User: The target is the bacterial small ribosomal subunit protein uS10: MSQKIRIKLKSYDHMLLDKSAEKIVKAVKATGAMVCGPIPLPTHKRIFTVNRSTFVNKKSREQFELSSYKRLIDIYNASKQTVDALTKLEVSSGVEINVKL

The starting binder is a nanobody: QVQLQESGGGLVQAGGSLKLSCTASGLEIRLYSMGWFRQIARKKREFVASIGRSDGSTNYLDSVKGRFIISRDDAKNTLYLQMNSLKPEDTAVYYCAATRFNVDMEYQEFLAYWGQGTQVTVSS

Computed backbone of the complex, before any changes:
């Protein structure tokens, strides 16, 4: 039985994201499935402006950037062993793993 | 190592309520998507409710929607299922399950950990 699995990884930390993607690709390839990716998806950036209003002079303003990084991994010809390998992986808590079948 | 332990099952009259608990050890449920499933003898295990790790989003089997409420207490490492307005067709063994993935819980092969089950019997 061949199965396509789409995995979308999301994290605010691109180093954790890339390490997690590498772990997934390595584990999946070891089971004999075919892998496409990791493919970077568009980064979602949010910019927050915070006024430092403790003084009469209000010219001091700070901007903070929060970037959400994403990677796409497509798996083809997935087997039961492929799914078992994926479920056993230890992946950092800072990485969100979304799976579509 | 990792264990999920269900409790709170029992016998209840139709229209009654029960609250199921699933206490985890060896994992932190805040890092997992969690779900409740039920099984009647010789039938396929059926999805009941899920709560997502990331956004806490919930999904319910249509036949329990509005009657069952899934919740979690990360501090107590416990998942709950509040079952109200119980019907005889809700009679089953109830299991909790956990996965690191955000995945449609109907794909049960992606659920890494399962509990032993607790019997719920609803008399007419």
């Amino acid at each position: 039985m061949s199965q396509k699995i789409r995995i979308k990884l999301k994290s605010y930390d691109h180093m954790l994201l890339d390490k997690s993607a590498e772990k997934i690709v390595k584990a999946v390839k070891a089971t004999g499935a075919m892998v496409c990716g990791p493919i970077p998806l568009p980064t979602h950036k949010r910019i927050f402006t915070v006024n430092r209003s403790t003084f009469v002079n209000k010219k001091s303003r700070e901007q903070f950037e929060l970037s959400s990084y994403k990677r796409l991994i497509d798996i083809y010809n997935a087997s039961k062993q492929t799914v078992d390998a994926l479920t056993k992986l230890e992946v950092s808590s800072g990485v969100e793993i979304n799976v579509k079948l | 190592q990792v264990q999920l332990q269900e409790s709170g099952g029992g016998l209840v009259q139709a229209g009654g309520s029960l609250k199921l608990s699933c206490t985890a050890s060896g994992l932190e449920i805040r890092l997992y998507s969690m779900g409740w499933f039920r099984q009647i003898a010789r039938k396929k295990r059926e999805f009941v409710a899920s709560i997502g790790r990331s956004d806490g989003s919930t999904n319910y089997l249509d036949s329990v929607k509005g009657r069952f409420i899934i919740s979690r207490d990360d501090a107590k490492n416990t998942l709950y299922l509040q079952m109200n307005s119980l019907k005889p067709e809700d009679t089953a063994v109830y299991y909790c399950a956990a996965t690191r993935f955000n995945v449609d819980m109907e794909y049960q092969e992606f659920l890494a950990y399962w509990g032993q089950g607790t019997q719920v019997t609803v008399s007419s």

Where does it sit?

Reply: It covers the target's C-terminal stretch: a helix bearing Val83, Leu86 and Thr87, a loop from Val91 to Val95, and a strand from Glu96 to Val99, with Leu101 just beyond. The nanobody's CDR3 loop makes most of the contacts, while CDR1 and CDR2 meet the target around Ser93 to Glu96. Numbering is sequential along each chain, with no antibody scheme. The structures, and every verdict on whether binding rises, falls or holds, are computed rather than measured.

User: What do N102P and Y107D do in the first round?

Reply: They give a far poorer predicted binder. In CDR3, Asn102 pairs its backbone with target Ile97 and Val99 and hydrogen-bonds to Glu96 and Asn98, while Tyr107 rests on target Leu101. The variant has no reliable pose, so its contacts are unknown. Proline lacks a backbone NH, which may break the pairing.

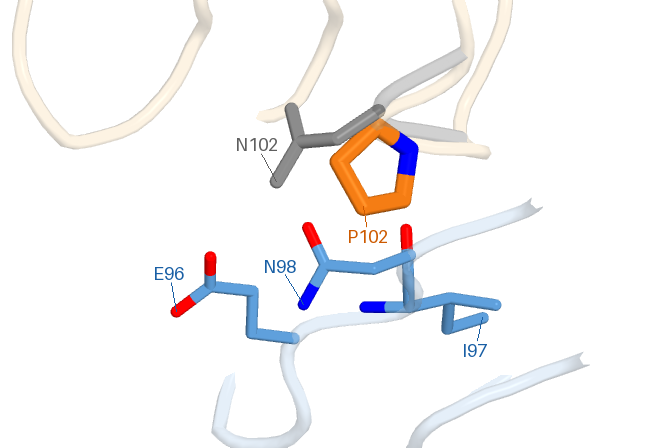
N102P laid onto the earlier pose near target Glu96, Ile97 and Asn98, with the old side chain gray, the new one orange and target residues blue. In every panel, a dashed line is a polar contact in that particular model; a bond that most other predictions lack is treated as absent in the text.

User: What about N102I with V103P?

Reply: This is also a far poorer predicted binder than the start. Binder Val103 normally lies against target Val99, but the variant cannot be placed with confidence. Isoleucine has no side-chain hydrogen bonds to offer, and a neighbouring proline might distort CDR3 along the target strand.

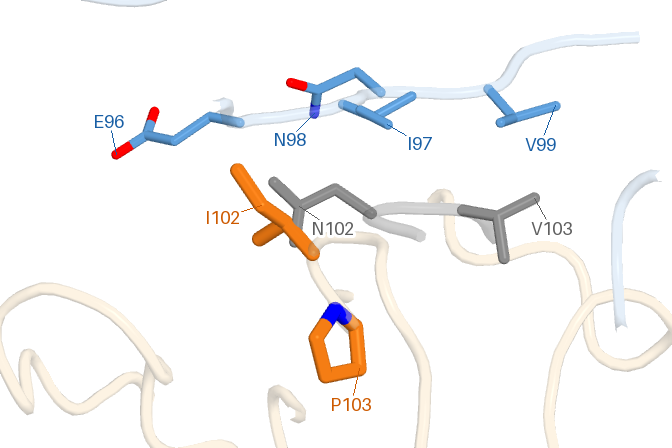
N102I and V103P beside target Glu96 to Val99.

User: And F110M with A112M?

Reply: The pair makes a much poorer predicted binder, with no dependable pose. In the starting CDR3, Phe110 covers target Val83, Val99 and Leu101, and Ala112 just grazes Thr87. Flexible methionine may cover that hydrophobic patch less well than a ring, or crowd the helix from position 112.

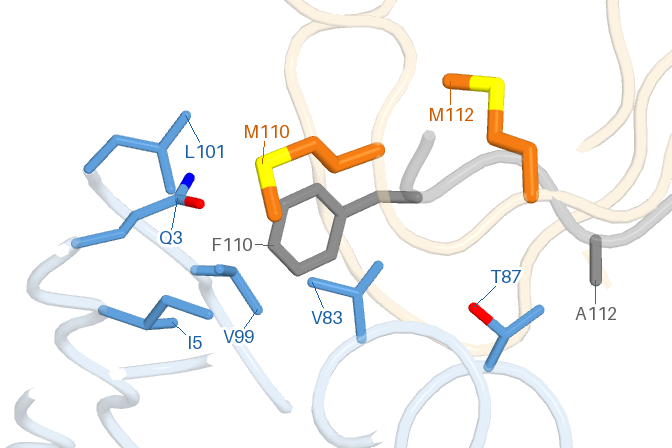
F110M and A112M near target Val83, Thr87, Val99 and Leu101.

User: How do V103W and F110Y fare?

Reply: They yield a far poorer predicted binder. Both original residues touch target Val99, and where their replacements lie is uncertain. Tryptophan could be too bulky beside the strand, or tyrosine's hydroxyl could be unwelcome among hydrophobic side chains.

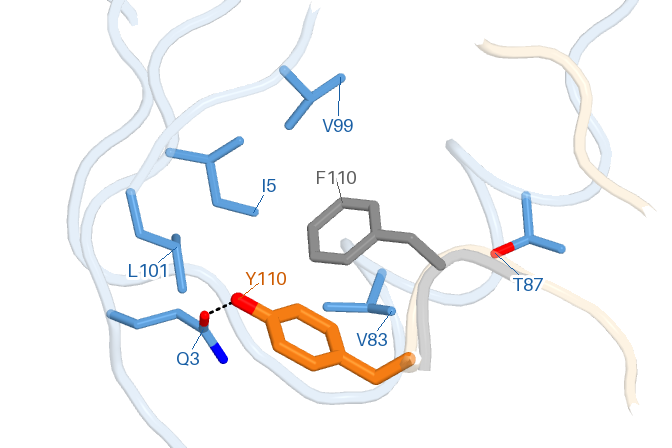
F110Y with target Ile5, Val83, Val99 and Leu101.

User: What comes of S54R and F101Y?

Reply: A poorer predicted binder. In CDR2, Ser54 hydrogen-bonds to target Glu96, whereas Arg54 finds no lasting partner. In CDR3, Phe101 nestles between helix and strand, against target Leu86, Thr87, Ile97 and Val99. Tyr101 adds a hydrogen bond to the Leu86 backbone but loses the packing on Thr87. This largely nonpolar groove may prefer a plain ring, though neither mutation is tested alone.

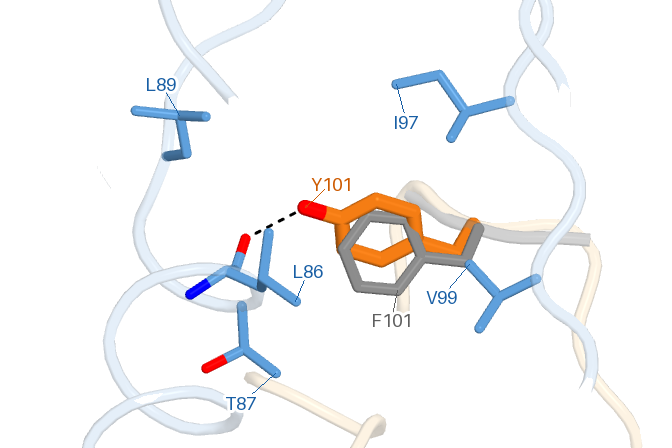
F101Y among target Leu86, Thr87, Ile97 and Val99.

User: What happens with R100F and V103L?

Reply: The design becomes a far poorer predicted binder, and its placement is unresolved. Arg100 in CDR3 hydrogen-bonds to the backbone of target Val91, Ser92 and Val95. Arginine's several donors suit a loop's exposed carbonyls, and phenylalanine has none. The longer leucine might also fit badly against target Val99.

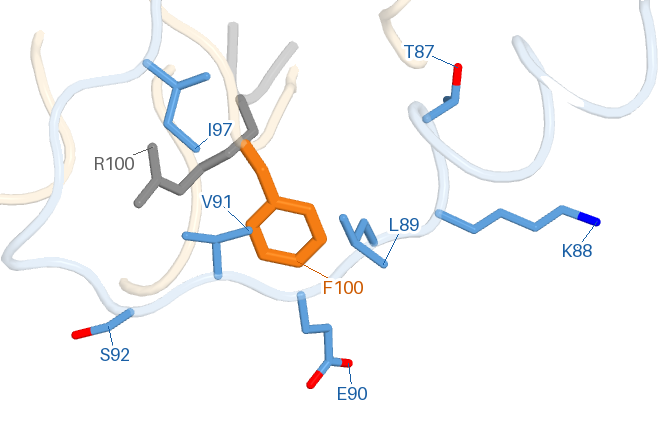
R100F near target Thr87 to Ser92 and Ile97.

User: And R53T with Y107W?

Reply: Again the result is a much poorer predicted binder, lacking a trustworthy pose. Arg53 in CDR2 bonds to the backbone of target Ser93 and Val95, which threonine is probably too short to reach. Tryptophan may separately disturb the contact with target Leu101.

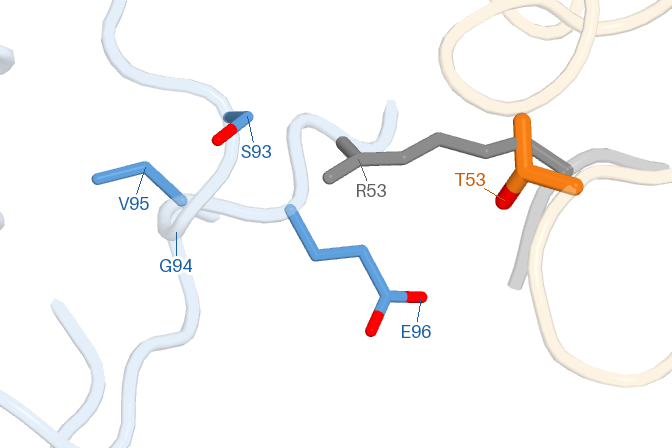
R53T laid onto the earlier pose beside target Ser93 to Glu96.

User: How does the round with S54Y and F110V go?

Reply: It produces a far poorer predicted binder, whose contacts cannot be read reliably. The small serine beside target Glu96 becomes bulky, and valine seems too small to span target Val83, Val99 and Leu101 as phenylalanine does.

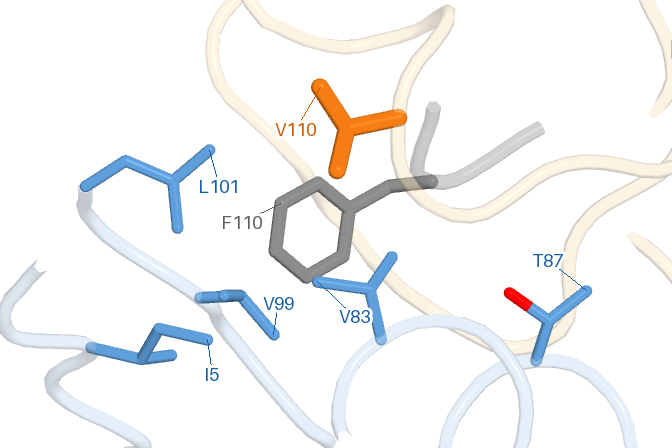
F110V near target Ile5, Val83, Val99 and Leu101.

User: What about R53Q and F110W?

Reply: This variant is a far poorer predicted binder, so the start remains the current lead. No convincing pose emerges. Glutamine lacks the charge and reach that Arg53 brings to the target loop, and tryptophan enlarges the ring facing the hydrophobic patch. This round alone cannot say which matters.

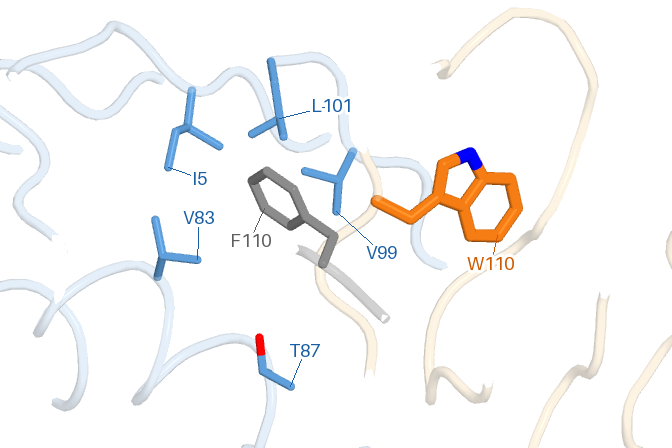
F110W with target Ile5, Val83, Thr87, Val99 and Leu101.

User: And S54G with A112S?

Reply: Together they make a better predicted binder, which becomes the current lead. Gly54 gives up the bond to target Glu96, so that bond appears dispensable. Ser112 turns alanine's faint touch into a hydrogen bond with the backbone of target Thr87. A small donor plausibly suits that spot, though glycine could also help by relaxing CDR2.

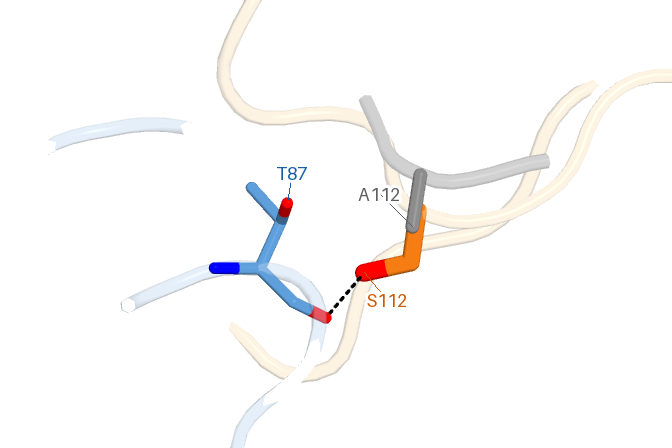
A112S beside target Thr87.

User: On that lead, what do V103L and F110I do?

Reply: They turn it into a far poorer predicted binder that cannot be confidently positioned. In the lead, Val103 meets target Val99, and Phe110 touches target Ile5 as well as Val83, Val99 and Leu101. Both replacements are hydrophobic, which suggests that shape matters here too.

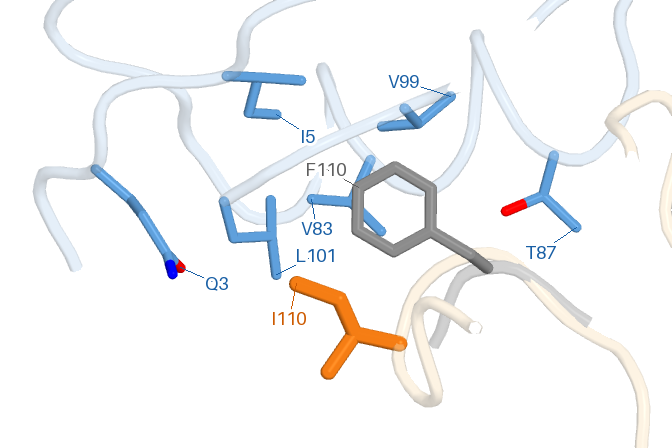
F110I near target Ile5, Val83, Val99 and Leu101.

User: How about N102D and Y107A?

Reply: That is a poorer predicted binder than the current lead. Asp102 keeps the backbone pairing with target Ile97 and Val99 and still bonds to Asn98, but loses the bond to Glu96, whose negative charge may repel it. Ala107 only brushes target Leu101, where tyrosine offers a broad face. Either change could account for the decline.

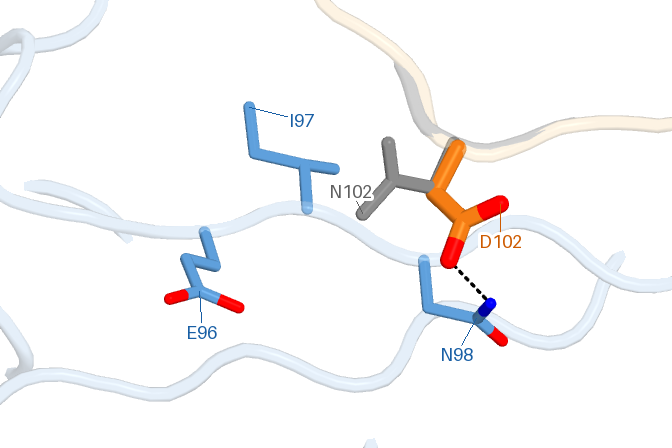
N102D beside target Glu96, Ile97 and Asn98.

User: What follows from F110L and L111K?

Reply: A much poorer predicted binder, with no settled pose. Leucine takes the aromatic ring off the target's hydrophobic patch. Binder Leu111 has no consistent target contact, so any effect of lysine may come through its charge or the shape of CDR3.

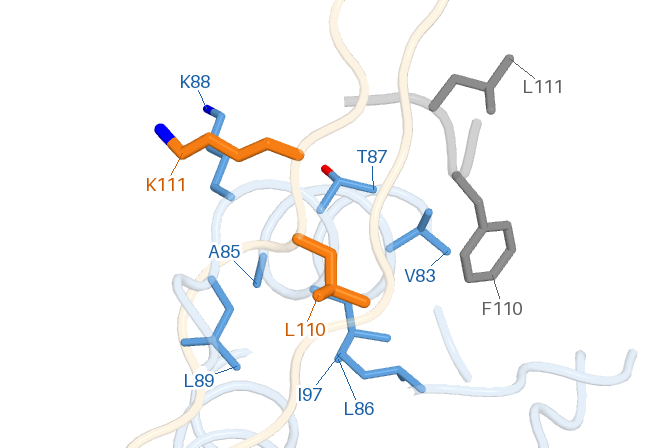
F110L and L111K laid onto the earlier pose near target Val83, Leu86, Thr87 and Ile97.

User: And R100Y with F110I?

Reply: These leave a far poorer predicted binder, its geometry uncertain. Tyrosine's hydroxyl is unlikely to replace arginine's bonds to the target loop, and isoleucine again removes the ring over target Val83 and Val99.

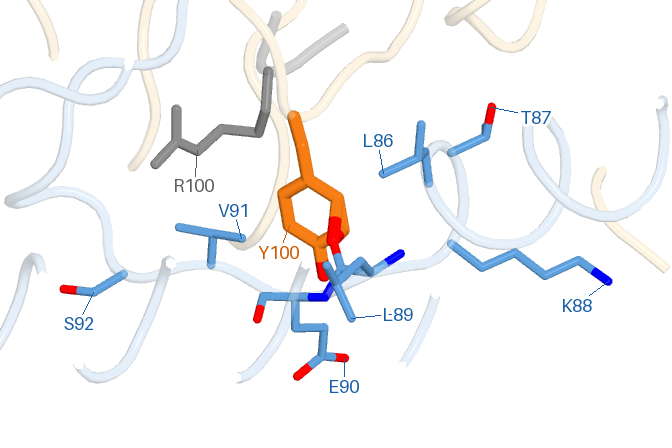
R100Y alongside target Leu86 to Ser92.

User: What do R100L and Y107L give?

Reply: They give a far poorer predicted binder with no credible placement. Leucine's side chain cannot bond to the backbone of target Val91, Ser92 and Val95, and at 107 it offers target Leu101 less surface. Each replacement of Arg100 fares badly, though always alongside another mutation.

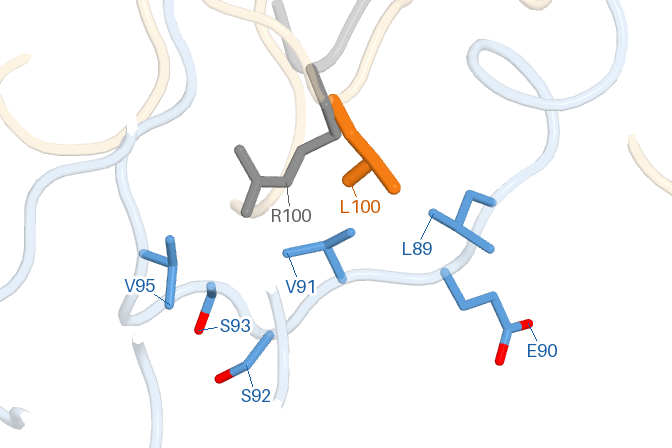
R100L near target Val91, Ser92, Ser93 and Val95.

User: What about L31Y and F110W?

Reply: The result is a better predicted binder, and both mutations join the current lead. In CDR1, Tyr31 lies against target Ser93, as leucine does. Trp110 keeps phenylalanine's contacts with target Ile5, Val83, Val99 and Leu101 and also reaches Leu86, while binder Val103 gains contact with target Leu101. The larger ring probably fills the patch more fully, although Tyr31 may contribute. That points to R53Q as the problem in the earlier pairing with F110W, but the backgrounds differ too.

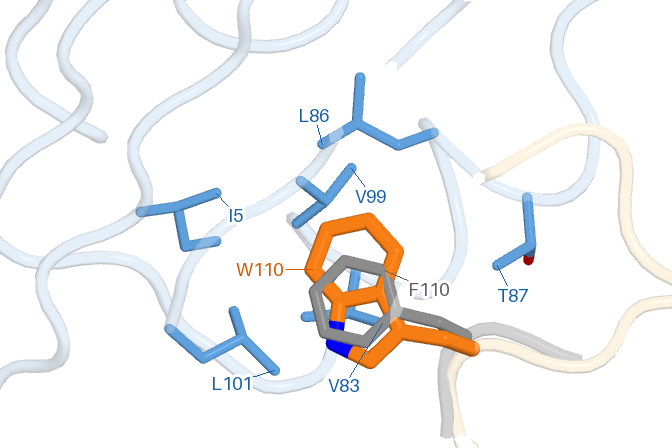
F110W among target Ile5, Val83, Leu86, Val99 and Leu101.

User: How do V103Q and Y107A compare with that lead?

Reply: They make a far poorer predicted binder, without a reliable pose. In the lead, Val103 touches target Val99 and Leu101, and Tyr107 also leans on Leu101. A polar glutamine and a short alanine probably strip hydrophobic cover from that end of the strand.

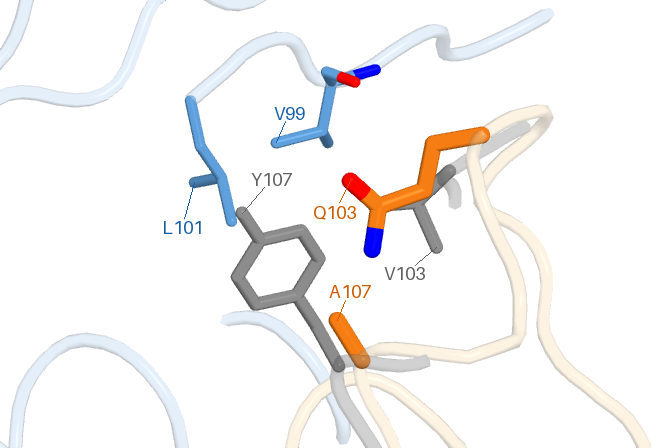
V103Q and Y107A beside target Val99 and Leu101.

User: And G52Y with E106R?

Reply: This pair gives a better predicted binder and is carried forward. Neither position 52 in CDR2 nor 106 in CDR3 holds a steady target contact, before or after. Binder Arg53 newly rests against target Glu96, hinting at an indirect effect, but the contacts do not really explain the gain.

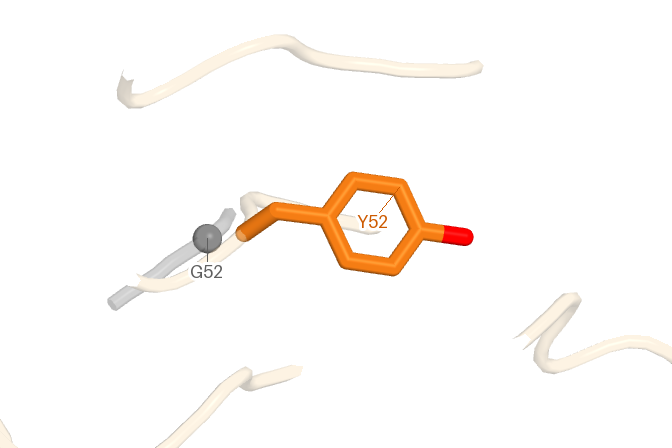
G52Y, with no target residue close enough to be drawn.

User: Which design is best overall?

Reply: The one carrying L31Y, G52Y, S54G, E106R, F110W and A112S. It is a far better predicted binder than the start, and its interface is modelled with confidence.

Its sequence is: QVQLQESGGGLVQAGGSLKLSCTASGLEIRYYSMGWFRQIARKKREFVASIYRGDGSTNYLDSVKGRFIISRDDAKNTLYLQMNSLKPEDTAVYYCAATRFNVDMRYQEWLSYWGQGTQVTVSS

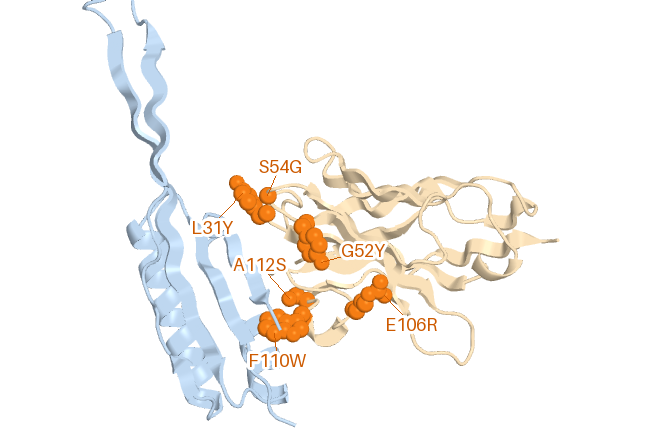
The whole final complex, with the target pale blue, the binder pale orange and side chains that differ from the start as orange spheres.

User: What does this target want from a binder?

Reply: The predictions favor a CDR3 that pairs with the target strand and covers the hydrophobic surface between strand and helix. On the binder, that means neutral, polar Asn102 with its backbone free to bond, Phe101 in the groove, and a large aromatic at 110, tryptophan in the best design. Compact Val103 and broad Tyr107 complete the cover of target Val99 and Leu101.

They also favor arginines at binder positions 53 and 100 to hold the target loop's backbone, and a small donor at 112 for target Thr87. Leucine or tyrosine serves at 31, and glycine is accepted at 54.

The poorer predicted binders suggest avoiding proline at 102 or 103, negative charge at 102, bulkier or polar residues at 103, smaller residues at 107, nonaromatic residues at 110, and the loss of either arginine. Because the mutations all come in pairs, each single-position preference remains an inference.